# Tuning a nanobody against a Larkinella terrae protein

The target is a DUF4248 domain-containing protein from Larkinella terrae, possibly just one domain of it. The binding site centers on a helix and the loop that follows, flanked by neighboring helices.

Target sequence: MVTTMKKQGPGFRKKVNLFEYDPNRIAFETAYKSFGRSHRQIARQEFCKIHGIQEHTFRAKLCGVQKTYEREAQWMQLFDPYTQAMA

Starting nanobody: QVQLQESGGGLVQAGESLRLSCAASGGTLSDYSMGWFRQAPGKEREFVASIFESGFTRYAMDFVKGRFTISRDNSKNTLYLQMNSLKPEDTAVYYCAAEGSSRPGDSGGFEIYWGQGTQVTVSS

The two are predicted to dock like this:
Amino acid sequence: MVTTMKKQGPGFRKKVNLFEYDPNRIAFETAYKSFGRSHRQIARQEFCKIHGIQEHTFRAKLCGVQKTYEREAQWMQLFDPYTQAMA
Amino acid sequence: QVQLQESGGGLVQAGESLRLSCAASGGTLSDYSMGWFRQAPGKEREFVASIFESGFTRYAMDFVKGRFTISRDNSKNTLYLQMNSLKPEDTAVYYCAAEGSSRPGDSGGFEIYWGQGTQVTVSS
């Protein structure tokens, strides 16, 4: 709610994704999107479970609104969503 | 806990090949998703390749694809990285990594197990 704010002239900033170009975010997103659609869902659910976060936080990391840490990117680069046949 | 030890690094000239090995002990390598990372001086550790239990492989960006091949020999409990047509920009410490959160009945926690690293130096 921004009842007193006005759009400023040239240079007014839209919402900024602070970590959009962060190498860890890019590595995280690249690894995640290398999976097929159903396997992305598995990877997302497991990531959220292990790190104790909600899916909206996961999406915020993916787009760079929240920071993705090096270990999180490494985890996604290593995670195998295709091992369900072992169960 | 699984323990990882890399070997096979060294000094080579551009265009030559090396094969890195990562021997696993204290655990069965096939129970883990395995990968290679590298870290050049002054840079962050970067992903190179991974191999899944199924044998499916992933490689970082197309610039290493076609030159590097990740493989595994379960009978020797050993992971390999074959590096061909080496370039000076491949100079780095190479690390073996294992991640087990995908295993049935083992949530693995949040840990990635790392080897000590092996130095690869490629001179022009």
């Amino acid at each position: 709610m921004v009842t007193t704010m006005k759009k400023q002239g040239p240079g007014f900033r839209k919402k900024v994704n602070l970590f959009e170009y962060d190498p860890n975010r890019i590595a995280f997103e690249t690894a995640y999107k290398s999976f097929g659609r159903s396997h992305r869902q598995i990877a997302r659910q497991e990531f959220c479970k292990i790190h104790g976060i909600q899916e909206h936080t996961f999406r915020a990391k993916l787009c760079g609104v929240q920071k993705t840490y090096e270990r999180e990117a490494q985890w996604m680069q290593l995670f195998d969503p295709y091992t369900q046949a072992m169960a | 806990q699984v323990q990882l030890q890399e070997s096979g690094g060294g000094l080579v000239q551009a265009g030559e090949s090396l094969r890195l090995s990562c021997a696993a002990s204290g655990g069965t390598l096939s129970d883990y998703s395995m990968g290679w990372f590298r870290q050049a001086p002054g840079k962050e550790r970067e992903f190179v390749a991974s191999i899944f239990e199924s044998g499916f492989t992933r490689y970082a960006m197309d610039f290493v694809k076609g030159r590097f091949t990740i493989s595994r020999d379960n009978s020797k409990n050993t992971l390999y990285l074959q590096m061909n047509s080496l370039k000076p920009e491949d100079t780095a410490v190479y690390y073996c990594a294992a991640e087990g959160s995908s295993r049935p009945g083992d949530s693995g926690g949040f840990e990635i197990y790392w080897g000590q690293g092996t130095q690869v130096t490629v001179s022009s």

Residues are numbered sequentially along each chain, without an antibody numbering scheme. All structures and binding effects here were computed, and none was tested in the lab. Each design was compared with the working design, meaning the best one so far.

## 1. F52H

The nanobody's F52, in CDR2, lay against target F35, F79, D80, P81 and Y82. Given F52H, the binder was predicted to bind far worse. No reliable pose emerged. Histidine may have been too polar a substitute on this largely aromatic patch.

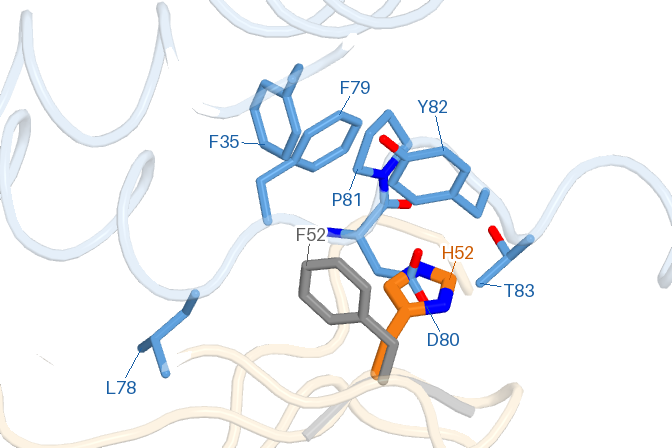
F52H laid onto the earlier pose, with the old side chain gray, the new one orange, and target residues including F35, F79 and Y82 blue. In every panel, a dashed line is a polar contact in that particular model; the text follows the consensus of the predictions, so the two can differ.

## 2. S50R and S107R

CDR2's S50 hydrogen-bonded to the backbone of target Q77, while CDR3's S107 had no lasting contact. Our model estimated that S50R with S107R greatly diminished binding. The complex could not be placed confidently. Arginine may have crowded serine's spot, though neither mutation was tried alone.

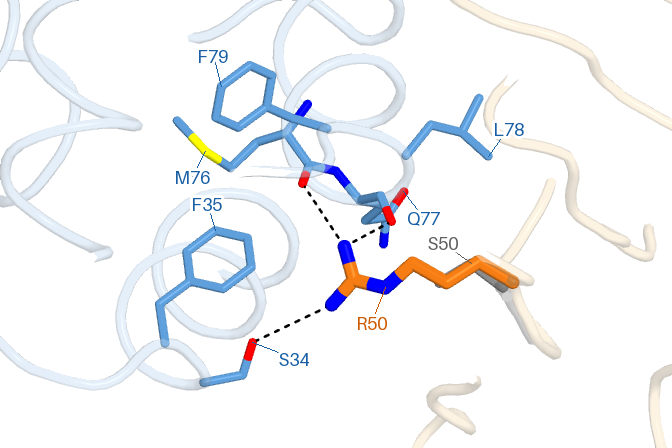
S50R near target S34, F35 and Q77.

## 3. F52Y

F52Y added a hydroxyl to the ring resting on target F35 and the F79–Y82 loop. For this binder, it was predicted to hinder binding severely. The pose was uncertain, but the site may have lacked room or a partner for the hydroxyl.

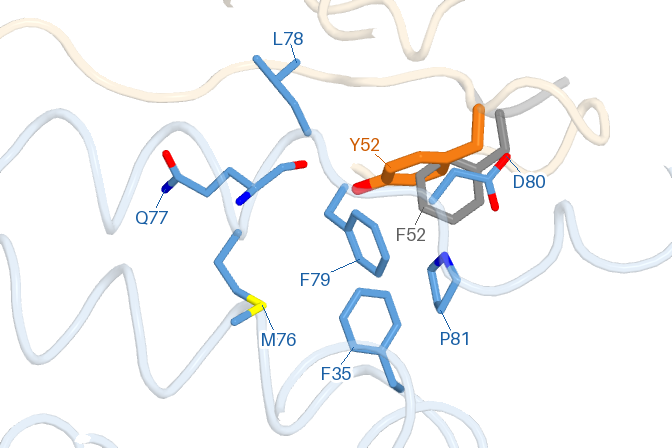
F52Y laid onto the earlier pose, near target F35, F79 and D80.

## 4. F52R

F52R put a positive charge in place of the same ring, whose contacts included acidic target D80. Predicted affinity fell. R52 packed only against D80, and the nanobody's R58 lost hydrogen bonds to the backbone of target A31 and M76. Opposite charges apparently did not make up for the lost contacts.

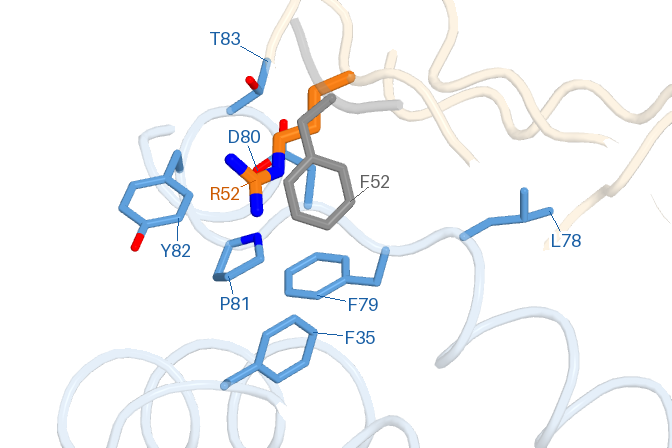
F52R beside target F35, D80 and Y82.

## 5. R58E

CDR2's R58 hydrogen-bonded to target S34 and the backbone of A31, M76 and Q77, and leaned on F35 and Q77. With R58E, the nanobody was expected to bind much more weakly. No dependable pose was found. Arginine can donate hydrogen bonds to several backbone carbonyls, which glutamate would probably repel.

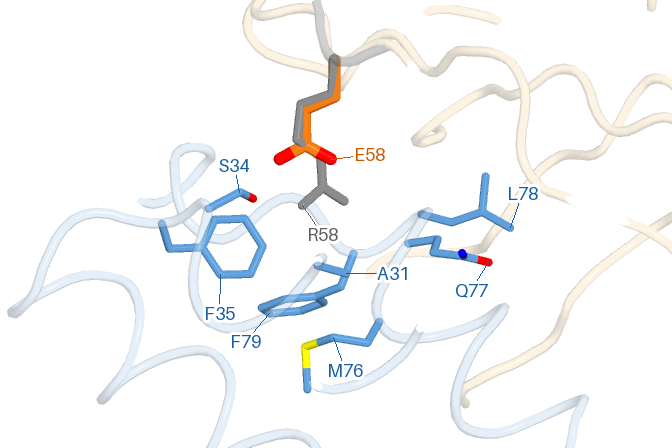
R58E laid onto the earlier pose, near target A31, S34, M76 and Q77.

## 6. I112A

I112, in CDR3, rested on target Q74 and L78. Our model estimated that I112A sharply diminished binding. It gave no convincing pose, and alanine was probably too short to cover that face of the helix.

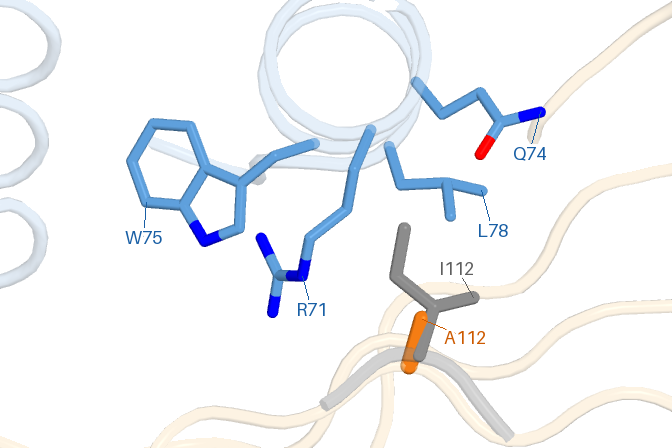
I112A laid onto the earlier pose, near target Q74 and L78.

## 7. M34F and I112F

CDR1's M34 only grazed target L78, while I112 packed against Q74 and L78. Together, M34F and I112F were predicted to hinder binding. Both rings kept those contacts, but the nanobody's F37 lost target Q77 and its F52 lost target P81. Extra bulk at either position may have shifted the fit.

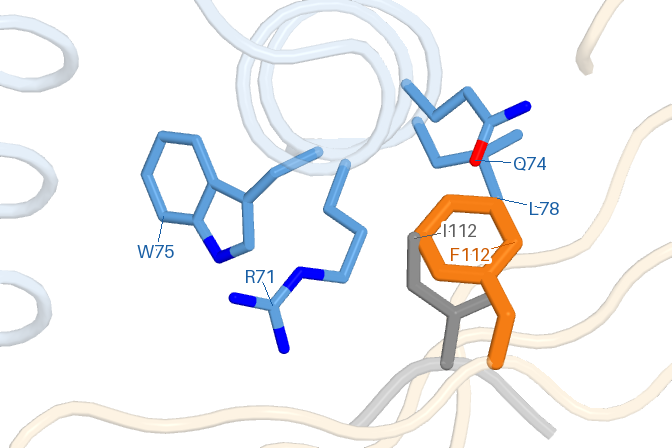
I112F against target Q74 and L78.

## 8. F52N

F52N placed a small polar amide where the ring had met target F35 and F79–Y82. Predicted affinity dropped steeply. The pose was unresolved, plausibly because nothing replaced the ring's nonpolar packing.

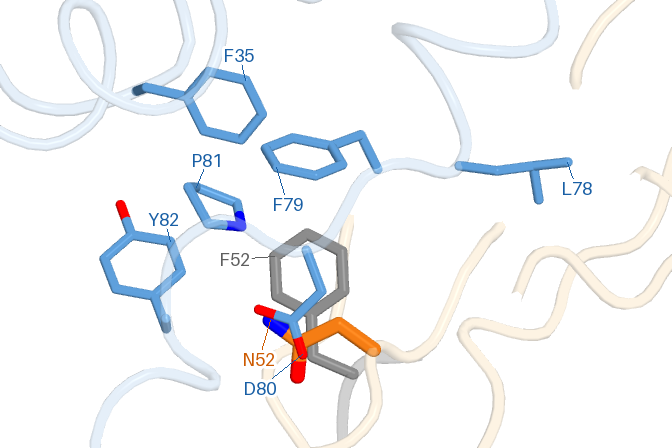
F52N laid onto the earlier pose, near target F35, F79 and Y82.

## 9. G105S

G105, in CDR3, had no steady contact with the target. Given G105S, the binder was predicted to bind better, and this became the working design. S105 made no steady contact either. Elsewhere, the nanobody's F56 met target Y82 and its E99 bonded to the backbone of target F79, while its S50 lost the bond to target Q77. Serine may have restrained the loop, but the contacts do not settle the cause.

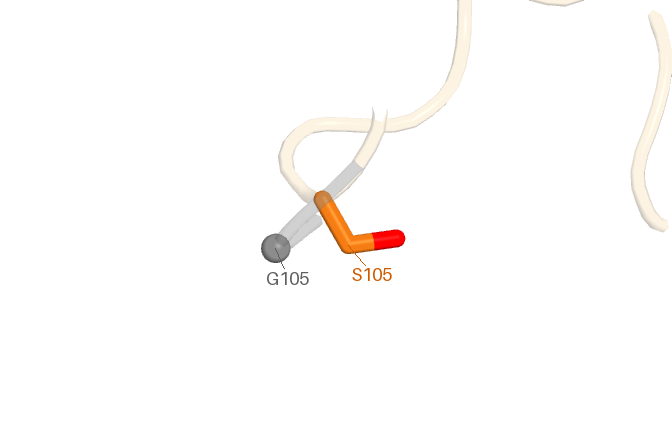
G105S, with no target residue close enough to draw.

## 10. F110Y

CDR3's F110 sat against target I50 and H51. Our model estimated that F110Y boosted binding, so it joined G105S in the working design. Y110 hydrogen-bonded to target E46 and packed against I50, W75 and F79. Tyrosine likely suited a hydrophobic patch with an acidic partner at its edge.

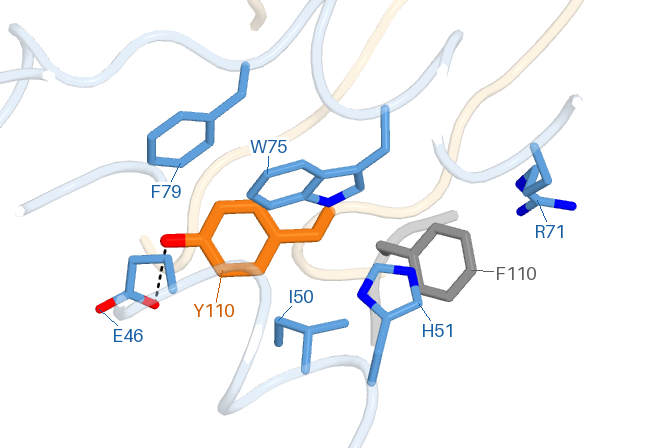
F110Y among target E46, I50, W75 and F79.

## 11. P104Y

P104 was another CDR3 residue without a lasting target contact. For this binder, P104Y was predicted to be roughly binding-neutral, and it was not kept. The nanobody's I112 picked up target W75, but the tyrosine itself found no steady partner.

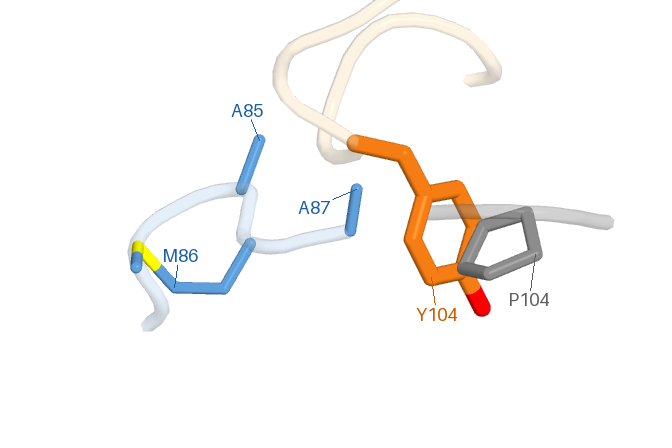
P104Y near target A85, M86 and A87, with the old binder laid onto the new pose.

## 12. F52L

F52 still touched target F35 and F79–Y82, and F52L swapped its ring for a branched hydrophobic chain. Predicted affinity was greatly reduced. L52 reached only target L78 and D80, although the nanobody's S54 gained hydrogen bonds to D80. Hydrophobic character alone seemed insufficient to replace the ring.

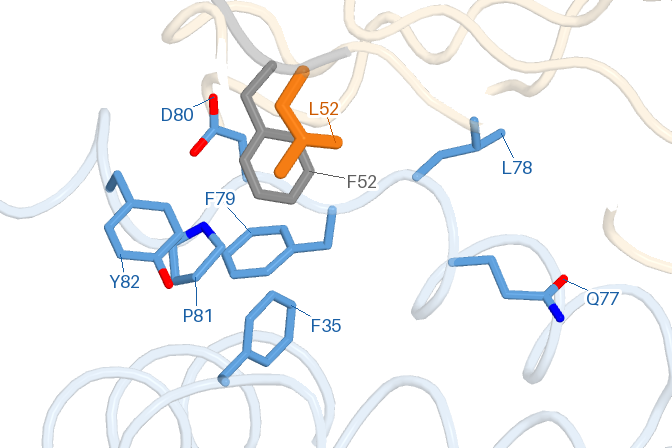
L52 from the F52L mutation, near target F35, L78 and D80.

## 13. S33T and Y110F

CDR1's S33 bonded to the backbone of target L78, while Y110 bonded to E46 and packed against I50, W75 and F79. With S33T and Y110F, the nanobody was expected to bind far worse. T33 kept its bond and added packing on L78. F110 lay against target I50, R71 and W75, without E46 or F79. The nanobody's F52 also lost target F35, and its E99 lost the bond to target F79. Removing the hydroxyl probably contributed, as design 10 suggested, but threonine may have too.

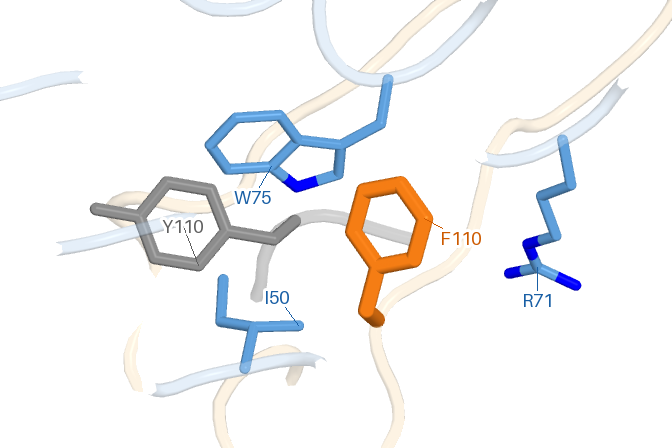
Y110F near target I50, R71 and W75, with the old binder laid onto the new pose.

## 14. A97P

A97, at the base of CDR3, just brushed target L78. Our model estimated that A97P strongly diminished binding. P97 packed against L78 and the nanobody's E99 gained a hydrogen bond to target W75, so the contacts do not explain the loss. Proline may have strained the strand leading into the loop.

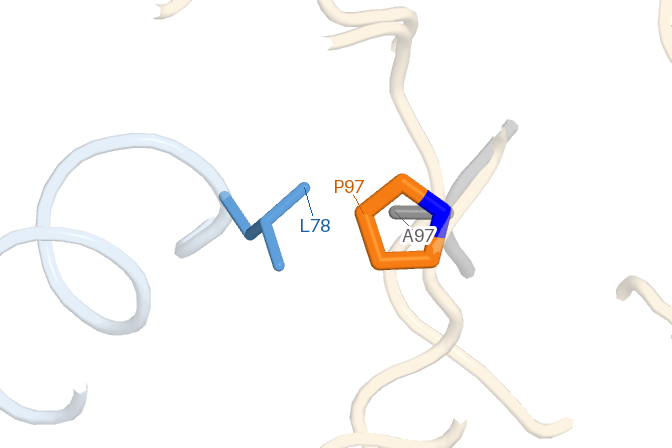
A97P beside target L78.

## 15. F52G and E99L

F52 covered target F35 and F79–Y82, while CDR3's E99 lay against W75 and L78 and bonded to F79's backbone. For this binder, F52G with E99L was predicted to help binding, and both entered the working design.

L99 packed against target W75, L78 and F79, a natural setting for leucine. G52 scarcely reached target D80, but the nanobody's S54 hydrogen-bonded to D80 and met Y82. Its R58 lost the bond to target A31. Glycine may have let CDR2 settle differently, although S54's bonds had also appeared with F52L, to no net benefit. Neither mutation was isolated, so the credit belongs to the pair.

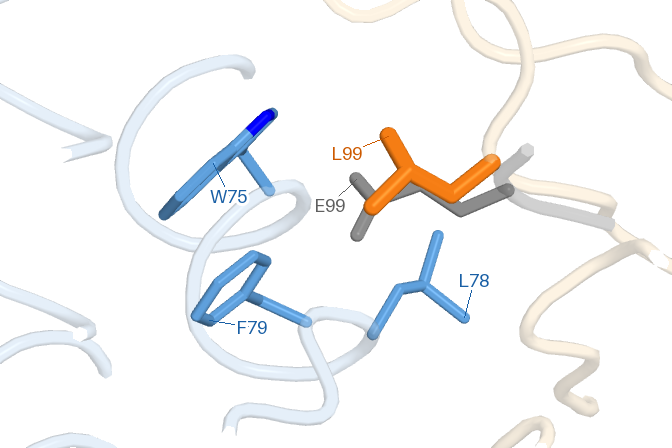
E99L against target W75, L78 and F79.

## 16. D106E

CDR3's D106 had no persistent target contact. Predicted affinity after D106E was about unchanged, and the mutation was not kept. The longer side chain carried the same charge and still found no steady partner.

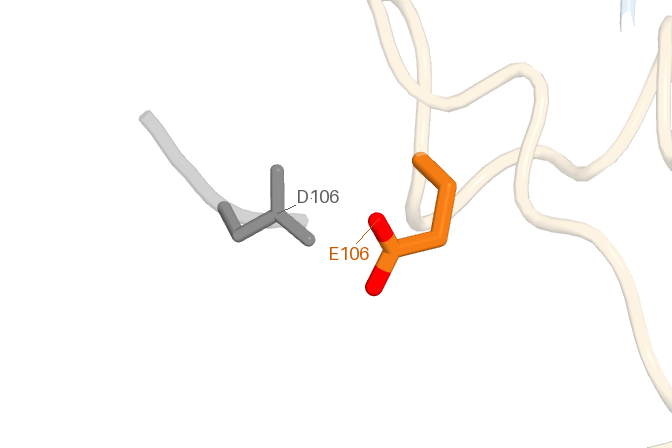
D106E, with the old binder laid onto the new pose and no target residue close enough to draw.

## What this target wants

Design 15 was the best overall, carrying F52G, E99L, G105S and F110Y. It had a confidently modeled interface and was predicted to bind far better than the starting nanobody.

Final sequence: QVQLQESGGGLVQAGESLRLSCAASGGTLSDYSMGWFRQAPGKEREFVASIGESGFTRYAMDFVKGRFTISRDNSKNTLYLQMNSLKPEDTAVYYCAALGSSRPSDSGGYEIYWGQGTQVTVSS

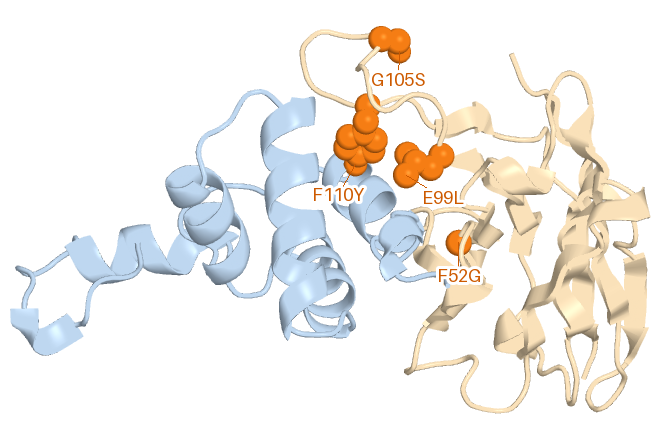
The final complex, with the target pale blue, the binder pale orange and side chains that differ from the start as orange spheres.

The predictions favored hydrophobic cover over target Q74–F79, supplied by the nanobody's L99 and I112 and framework F37, F47 and W114. They preferred tyrosine to phenylalanine at binder position 110, against target I50 and W75, although its bond to E46 was absent from the final model. Serine also beat glycine at binder position 105, away from the interface.

Hydrogen bonds completed the modeled fit. The nanobody's small S33 and S50 reached the target backbone, its long R58 held target S34 and the backbone of M76 and Q77, and its S54 engaged target D80 while F56 covered target F35 and Y82.

On the binder, the predictions argued against an acid at 58, alanine at 112 and proline at 97. They also disfavored the pairs S50R with S107R, M34F with I112F, and S33T with Y110F. Every lone replacement tried for F52 fared worse, yet glycine there with leucine at 99 came out ahead, so the models favor making those two mutations together.